Design review of a minibinder against Dcm methylase

The target is Dcm methylase, an enzyme that methylates cytosine in DNA, and the chain shown may be just one domain of it. The site is mostly loops, with a few helical stretches, and the binder is a helical protein of 75 residues.

Target sequence: MKAAIFLYDLTGIMAQPWIRNGYKCFCFDGQHPEGVTDADTNHVKVGMWLENDESTLDKIIDIIGDNEVKFVFGFPECTDLAVSGAVHFKKKLEADPECQIRATERAKFVQVVADHWNAPWGAENPVSVLATLWRKPDFNFHPYEYGGYLPSDDVHPLYPEYIAPRDAYPKKTCIWSGNGFLQPDKRAVIPEDGFSRQHKLLGGKSLKTKNIRSATPRGFAEAVFQTNGSVSFA

Starting binder: MKEKLKKMNDEELLDDLAIGFQEFQNADAPIMTEKGKKNYLEMLNDYKEELLKSKIDDEEKQEALSYIDYFKDKL

Predicted starting complex, target first:
Amino acid sequence: MKAAIFLYDLTGIMAQPWIRNGYKCFCFDGQHPEGVTDADTNHVKVGMWLENDESTLDKIIDIIGDNEVKFVFGFPECTDLAVSGAVHFKKKLEADPECQIRATERAKFVQVVADHWNAPWGAENPVSVLATLWRKPDFNFHPYEYGGYLPSDDVHPLYPEYIAPRDAYPKKTCIWSGNGFLQPDKRAVIPEDGFSRQHKLLGGKSLKTKNIRSATPRGFAEAVFQTNGSVSFA
Amino acid sequence: MKEKLKKMNDEELLDDLAIGFQEFQNADAPIMTEKGKKNYLEMLNDYKEELLKSKIDDEEKQEALSYIDYFKDKL
């Protein structure tokens, strides 16, 4: 069966267009219940820690089985904050070096997984410091630049209070990619409020706040499938 | 926003402000509309108001206020 792999993926938002088009999608995240869970038709959740090593890759290969992997995408964010416990405000503005090293290793692992199947791949991180530790991003975008892939009457299905319709908010997001991944054409909408509702309405370091702030833009998810998935008709 | 900030202790206020500055630095778009510019100015003024009311050490408070002024000048 044609399959797609999503690494460091709690929400499954990037997977949704692939699921609707007949791909078996495997979403790996440490926050999922341990083991393999059939969440919905063609939506498999896998709870495990994802380290950049051969043992982790072997486990993924075993879980995928004889399915044909056509796409791999990862969200190598590190949400452990560098500034936690910093005494001075200036220090709170500095990026956490350890968090950046972990995000870099996670991004490299996305490529390692994709290379096993020679599948097109992408890795998303909202901070471009990985360019210093690894390599220059292939492109960047803001969620509003892909908002036109969503209906004009869009309402966010999970966080309508916090995420503007049609992803009409800025959040600079960097993409590393390979094996023939194609950047989608942009269909921008105007972010009328000029900034993210999440910042205005959310604060602190709760798991809820982290999950809402890290939610994949649905417009970009639709665009990625339309550009990269149409070649692999199911 | 004022209601969110009023519930914060001093450390939470500084953490939230730091996150806000990182978001502003990473967002090229806050000035795309007059509404966006107005909202951002309002956000910076809300932070300033709460900082001035806080019991944060004067040196730390003044440093945070200088960053607010810096971003206001960029609008």

Residues numbered above 75 always belong to the target. In the starting complex, binder L14, L17, A18, F21, A64 and Y67 gather around target F89, with K92 and L93 alongside. Binder M1, K4, E23 and Y47 meet target H199, while the binder's central loop runs past target Y144, P170 and K172.

All structures and effects here are computed, and none has been confirmed by experiment. Each step is compared with the template, meaning the best design up to that point.

Step 1 is N26->M, at a binder loop residue whose backbone hydrogen bonds to that of target K172. The predicted interaction with the target benefits, and the variant becomes the template. M26 has no lasting target contact, but binder E23 takes over the backbone bond and touches K171, and D16 gains a salt bridge to target R213. The gain probably comes from the surrounding chain settling differently.

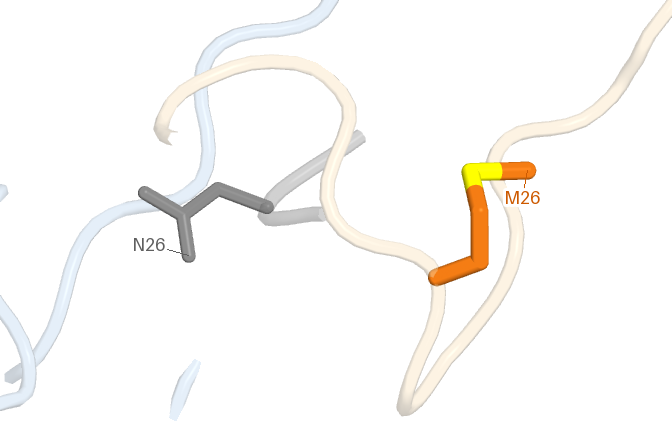
N26->M with the old binder laid onto the new pose and no target residue near enough to draw; close-ups show old side chains in gray, new ones in orange and target residues in blue. In every panel, a dashed line is a polar contact in that particular model; a bond that most other predictions lack is treated as absent in the text.

Step 2 is E63->D, in the binder's fourth helix, where the glutamate rests against target K90. The change is predicted to be neutral for binding, and the template stays. The shorter aspartate only grazes H88 and F89, while binder Y67 picks up K90, which may compensate.

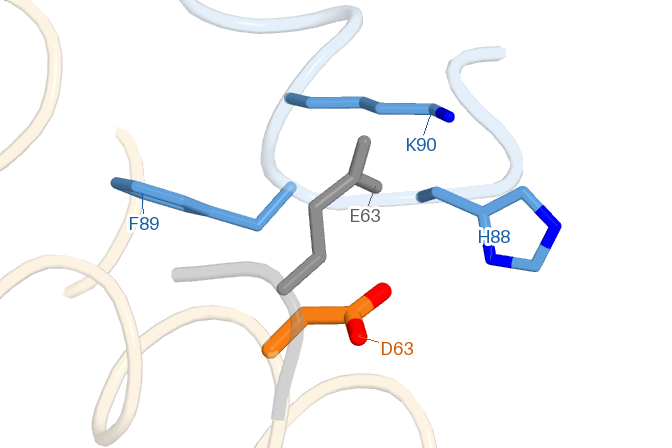
E63->D with target H88, F89 and K90.

Step 3 is K4->Q/L14->P. K4, in the first helix, hydrogen bonds to the backbone of target H199 and L202, and L14, in the second, lies against F89 and K92. The variant is predicted to bind far worse and is dropped. It cannot be placed reliably on the target. Proline may disrupt the helix and glutamine may not replace the lysine's bonds, but the two effects cannot be separated.

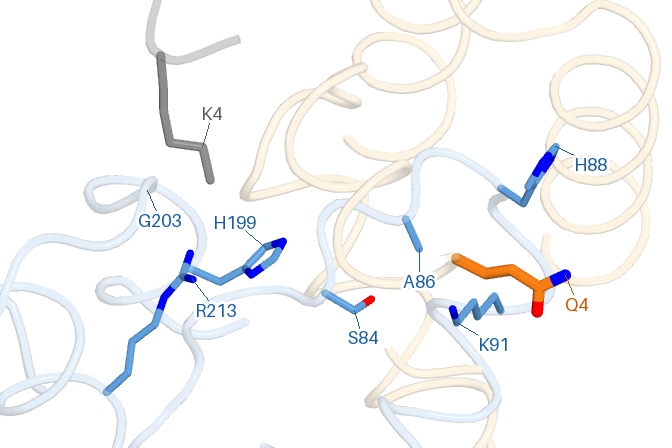
K4->Q, with the variant laid onto the earlier pose, among target residues including H199, G203 and R213.

Step 4 is Q22->Y, at a second-helix glutamine that only brushes target K92, L93, V127 and K172. The model reports greatly impaired binding, so the template stays. Y22 reaches target L81, but binder M1, K4 and E23 lose contacts with H199, K200 and K171, respectively. The bulky ring probably shifts the binder at the expense of contacts elsewhere.

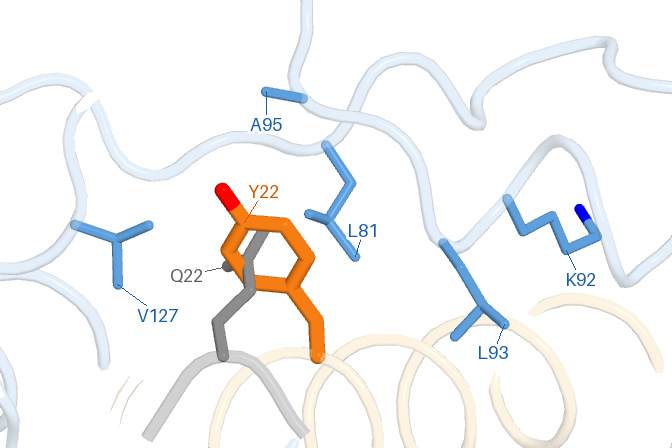
Q22->Y with target L81, K92, L93, A95 and V127.

Step 5 is M8->S/Y40->S. Loop residue M8 touches target G203, and Y40, in the third helix, leans on F195. The prediction is sharply reduced binding, and neither change is kept. S40 still meets F195, but S8 has no stable partner, and binder M1 and K4 lose contacts around H199. Two small polar side chains likely bury too little surface, though either could be mainly responsible.

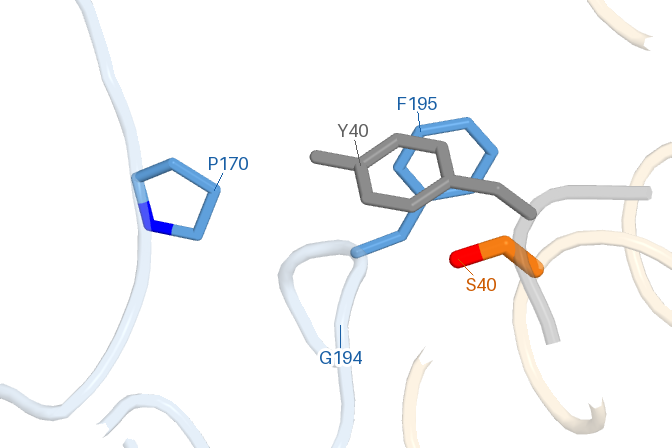
Y40->S with target P170, G194 and F195.

Step 6 is F24->H/M43->Y, in the second and third helices, where both old side chains sit against target F195. The modelled interaction suffers, and the template stays. H24 adds P170, H199 and a hydrogen bond to the S196 backbone, and Y43 adds K200. However, binder P30 loses P170 and I31 loses its backbone bond to Y144. The more polar pair may suit the F195 patch less well, or may displace the central loop.

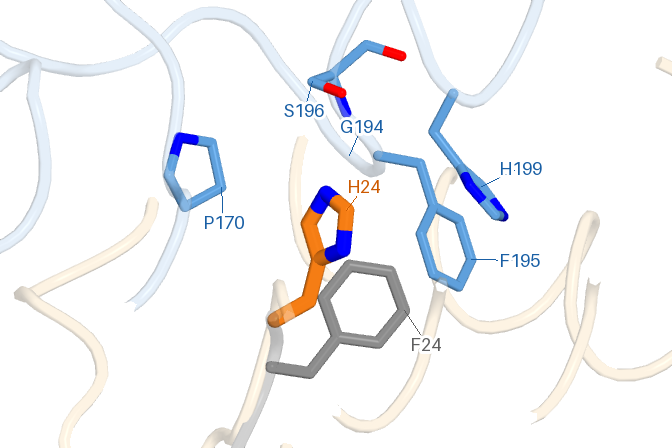
F24->H with target P170, G194, F195, S196 and H199.

Step 7 is M1->T/Y47->Q. The terminal M1 lies against target H199 and K200, and Y47, in the third helix, hydrogen bonds to H199. The pair is predicted to be highly detrimental to binding and is set aside. T1 keeps K200 and bonds to its backbone, but Q47 hardly reaches H199, and the salt bridge from binder D16 to R213 disappears. Both changes withdraw from H199, a plausible shared cause.

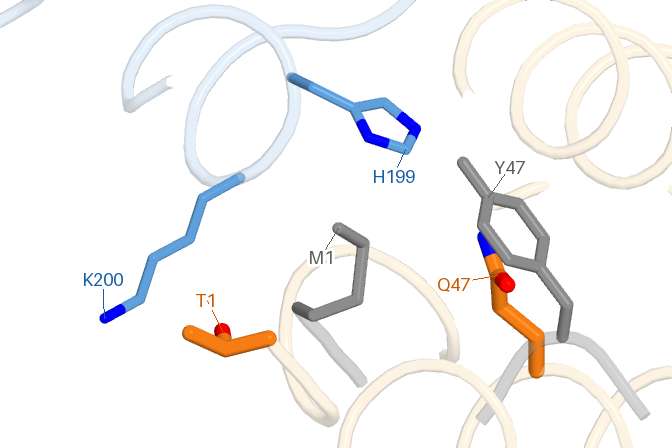
M1->T/Y47->Q with target H199 and K200.

Step 8 is K4->Y/E11->Y. Besides its backbone bonds, K4 runs along target K200 to L202, close to the like-charged R213. E11, in the second helix, skims G85 and K92. The variant is expected to bind far worse and is discarded. No reliable complex emerges, so contacts cannot explain the result. As in step 3, the lysine's ammonium group is gone, which may matter more than relieving its repulsion from R213, but again a second change clouds the picture.

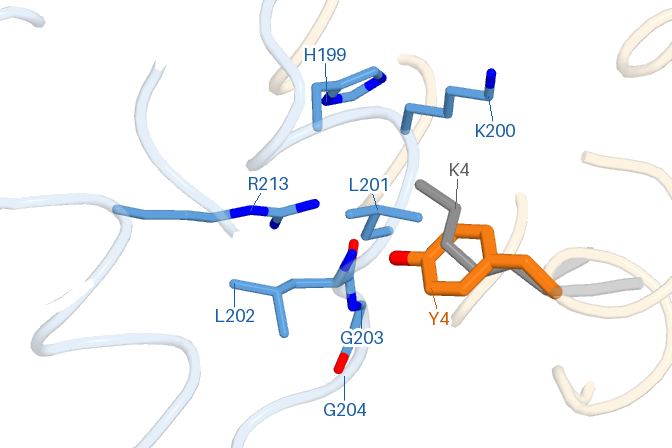
K4->Y, with the variant laid onto the earlier pose, beside target H199 through G204 and R213.

Step 9 is A18->L/E63->V. A18, in the second helix, touches target F89 and K92, and E63 touches K90. The model gives improved binding, and both changes enter the template. L18 lightly contacts S84 and V87, and V63 has no persistent partner. Binder E11 and D15 now engage target H88, while L14 leaves F89 and K92. The larger leucine may reseat the helix, but neither change can be credited alone.

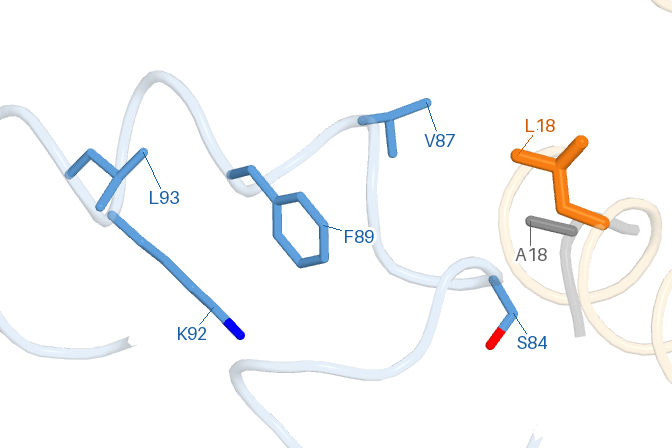
A18->L with target S84, V87, F89, K92 and L93.

Step 10 is L18->G, removing the side chain that grazes target S84 and V87. The predicted effect is reduced binding, so leucine stays. G18 makes only faint contact with F89 and L93. Binder E11 and D15 lose H88, although D15 gains a salt bridge to K92. Glycine offers little nonpolar surface and tends to destabilize helices, and either could explain the loss.

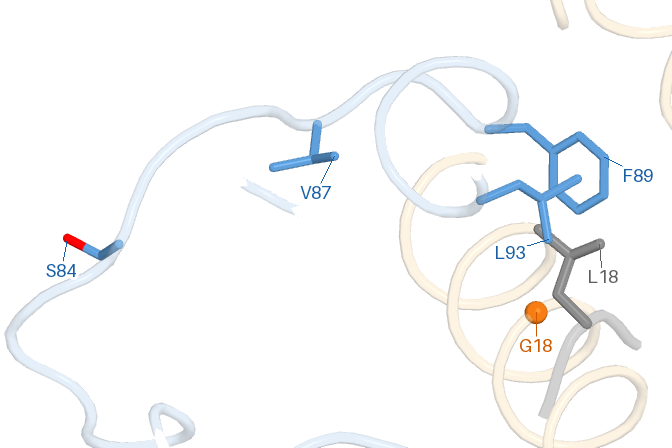
L18->G with target S84, V87, F89 and L93.

Step 11 is Q25->G, at a binder loop residue that lies against target K172 and hydrogen bonds to it. The computed interaction benefits, and this becomes the template. G25 scarcely meets K172, but binder L14 returns to F89 and K92, and E11 forms a salt bridge to K92 as it and D15 leave H88. In a loop, glycine's flexibility may let the preceding helix seat better.

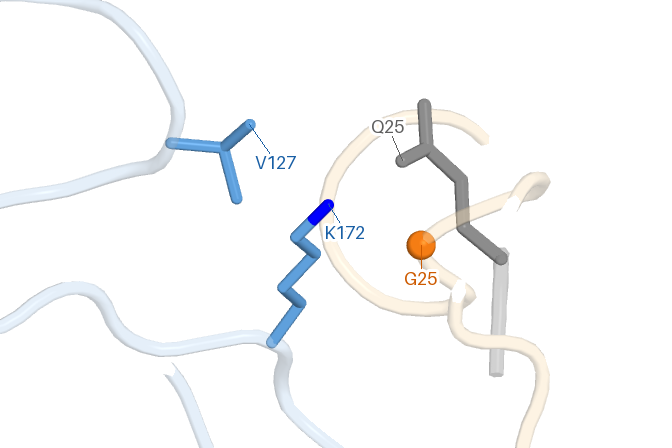
Q25->G with target V127 and K172.

Step 12 is L17->R, at a second-helix leucine that presses against target F89. The change is predicted to be severely detrimental to binding and is not kept. The binder no longer has a dependable position on the target. A long, charged side chain probably disrupts the nonpolar cluster around F89, and perhaps the binder's own core.

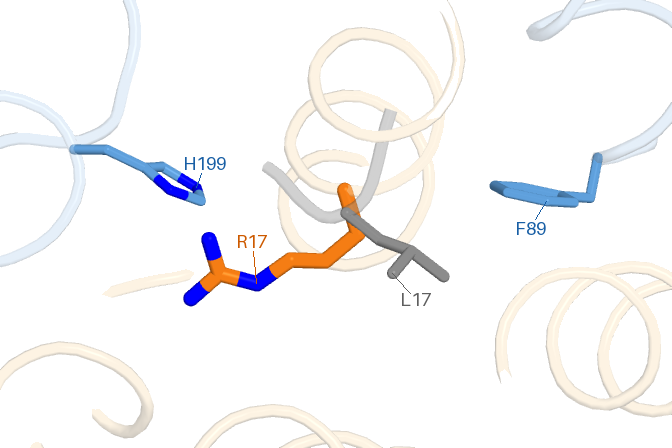
L17->R, with the variant laid onto the earlier pose, near target F89 and H199.

Step 13 is N9->S, at a binder loop position with no regular target contact. The variant is predicted to bind about as well, and the template stays. Serine also finds no partner, which likely explains the tolerance. Binder E60 loses its hydrogen bond to target H88 at no evident cost.

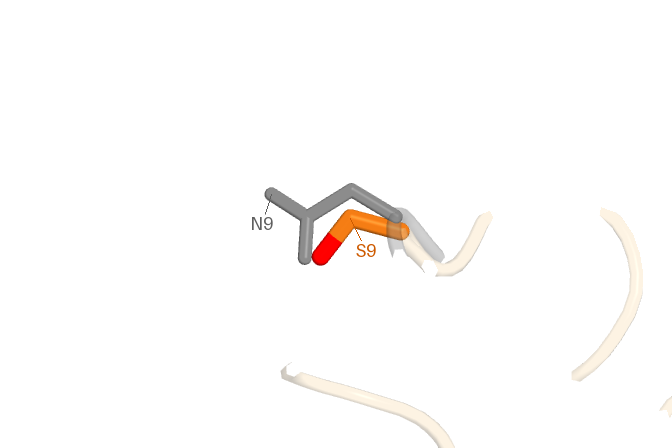
N9->S, with no target residue near enough to draw.

Step 14 is E60->L, in the fourth helix, where the glutamate touches target H88 and hydrogen bonds to it and to the F89 backbone. The model shows essentially unaltered binding, so E60 is retained. Leucine rests against both H88 and F89, suggesting that nonpolar contact can stand in for those bonds.

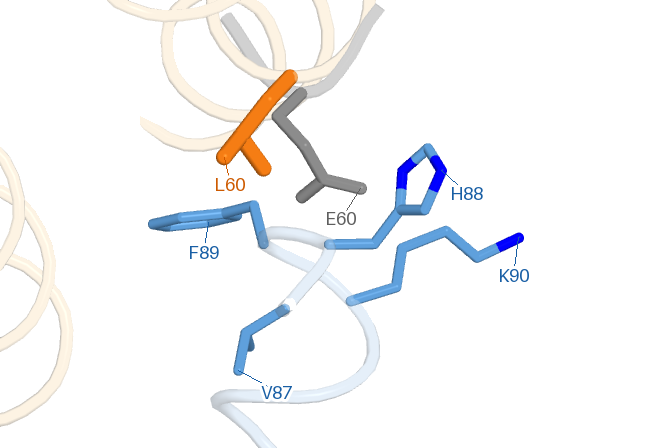
E60->L with target V87, H88, F89 and K90.

Step 15 is A29->S, at a binder loop residue that just reaches target H142. The prediction is little change in binding, and the template stays. Serine makes the same marginal contact, so its hydroxyl seems to add nothing. Binder M43 loses H199 and E60 again loses its bond to H88, without a clear penalty.

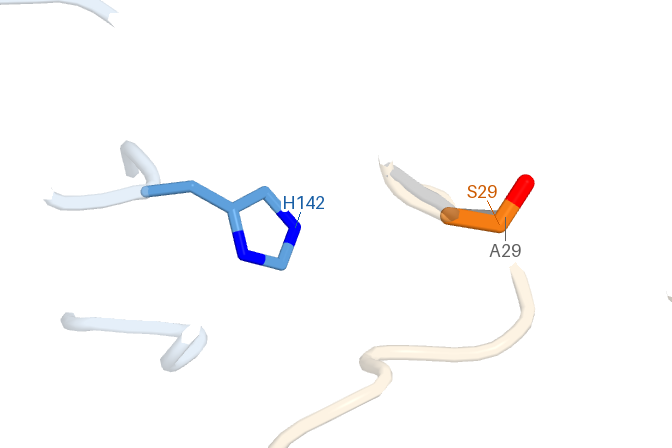
A29->S with target H142.

The best design is the template from step 11, carrying A18->L/Q25->G/N26->M/E63->V. It is predicted to bind far better than the start, with a confidently modelled interface in which L18 now lies against target K92 and L93, and V63 against K90.

Final binder: MKEKLKKMNDEELLDDLLIGFQEFGMADAPIMTEKGKKNYLEMLNDYKEELLKSKIDDEEKQVALSYIDYFKDKL

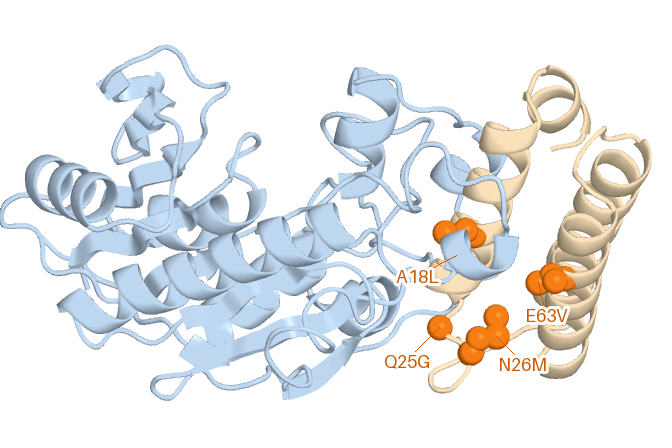
The whole final complex, with the target pale blue, the binder pale orange and side chains that differ from the start as orange spheres.

The predictions favor a nonpolar cluster around target F89, K92 and L93, supplied by binder L14, L17, L18, A64 and Y67. Acidic E11, D15, D16, D28 and K35's partner charge complete the picture: the first four pair with target K92, K205, R213 and K172, while binder K35 pairs with target D193. Around target F195 to L202, the predictions favor keeping the large side chains of M1, F24, Y40, M43 and Y47, the nearby M8 and the hydrogen bonds of K4, although these were only changed in pairs. In the central loop they favor glycine at 25 and methionine at 26, apparently for their effect on neighboring contacts.

Positions 9, 29, 60 and 63 tolerate the replacements tried. The changes to avoid, by these predictions, are arginine at 17, glycine at 18, a bulky ring at 22 and probably proline within the second helix. Throughout, a new local contact is a poor guide unless the rest of the interface stays seated.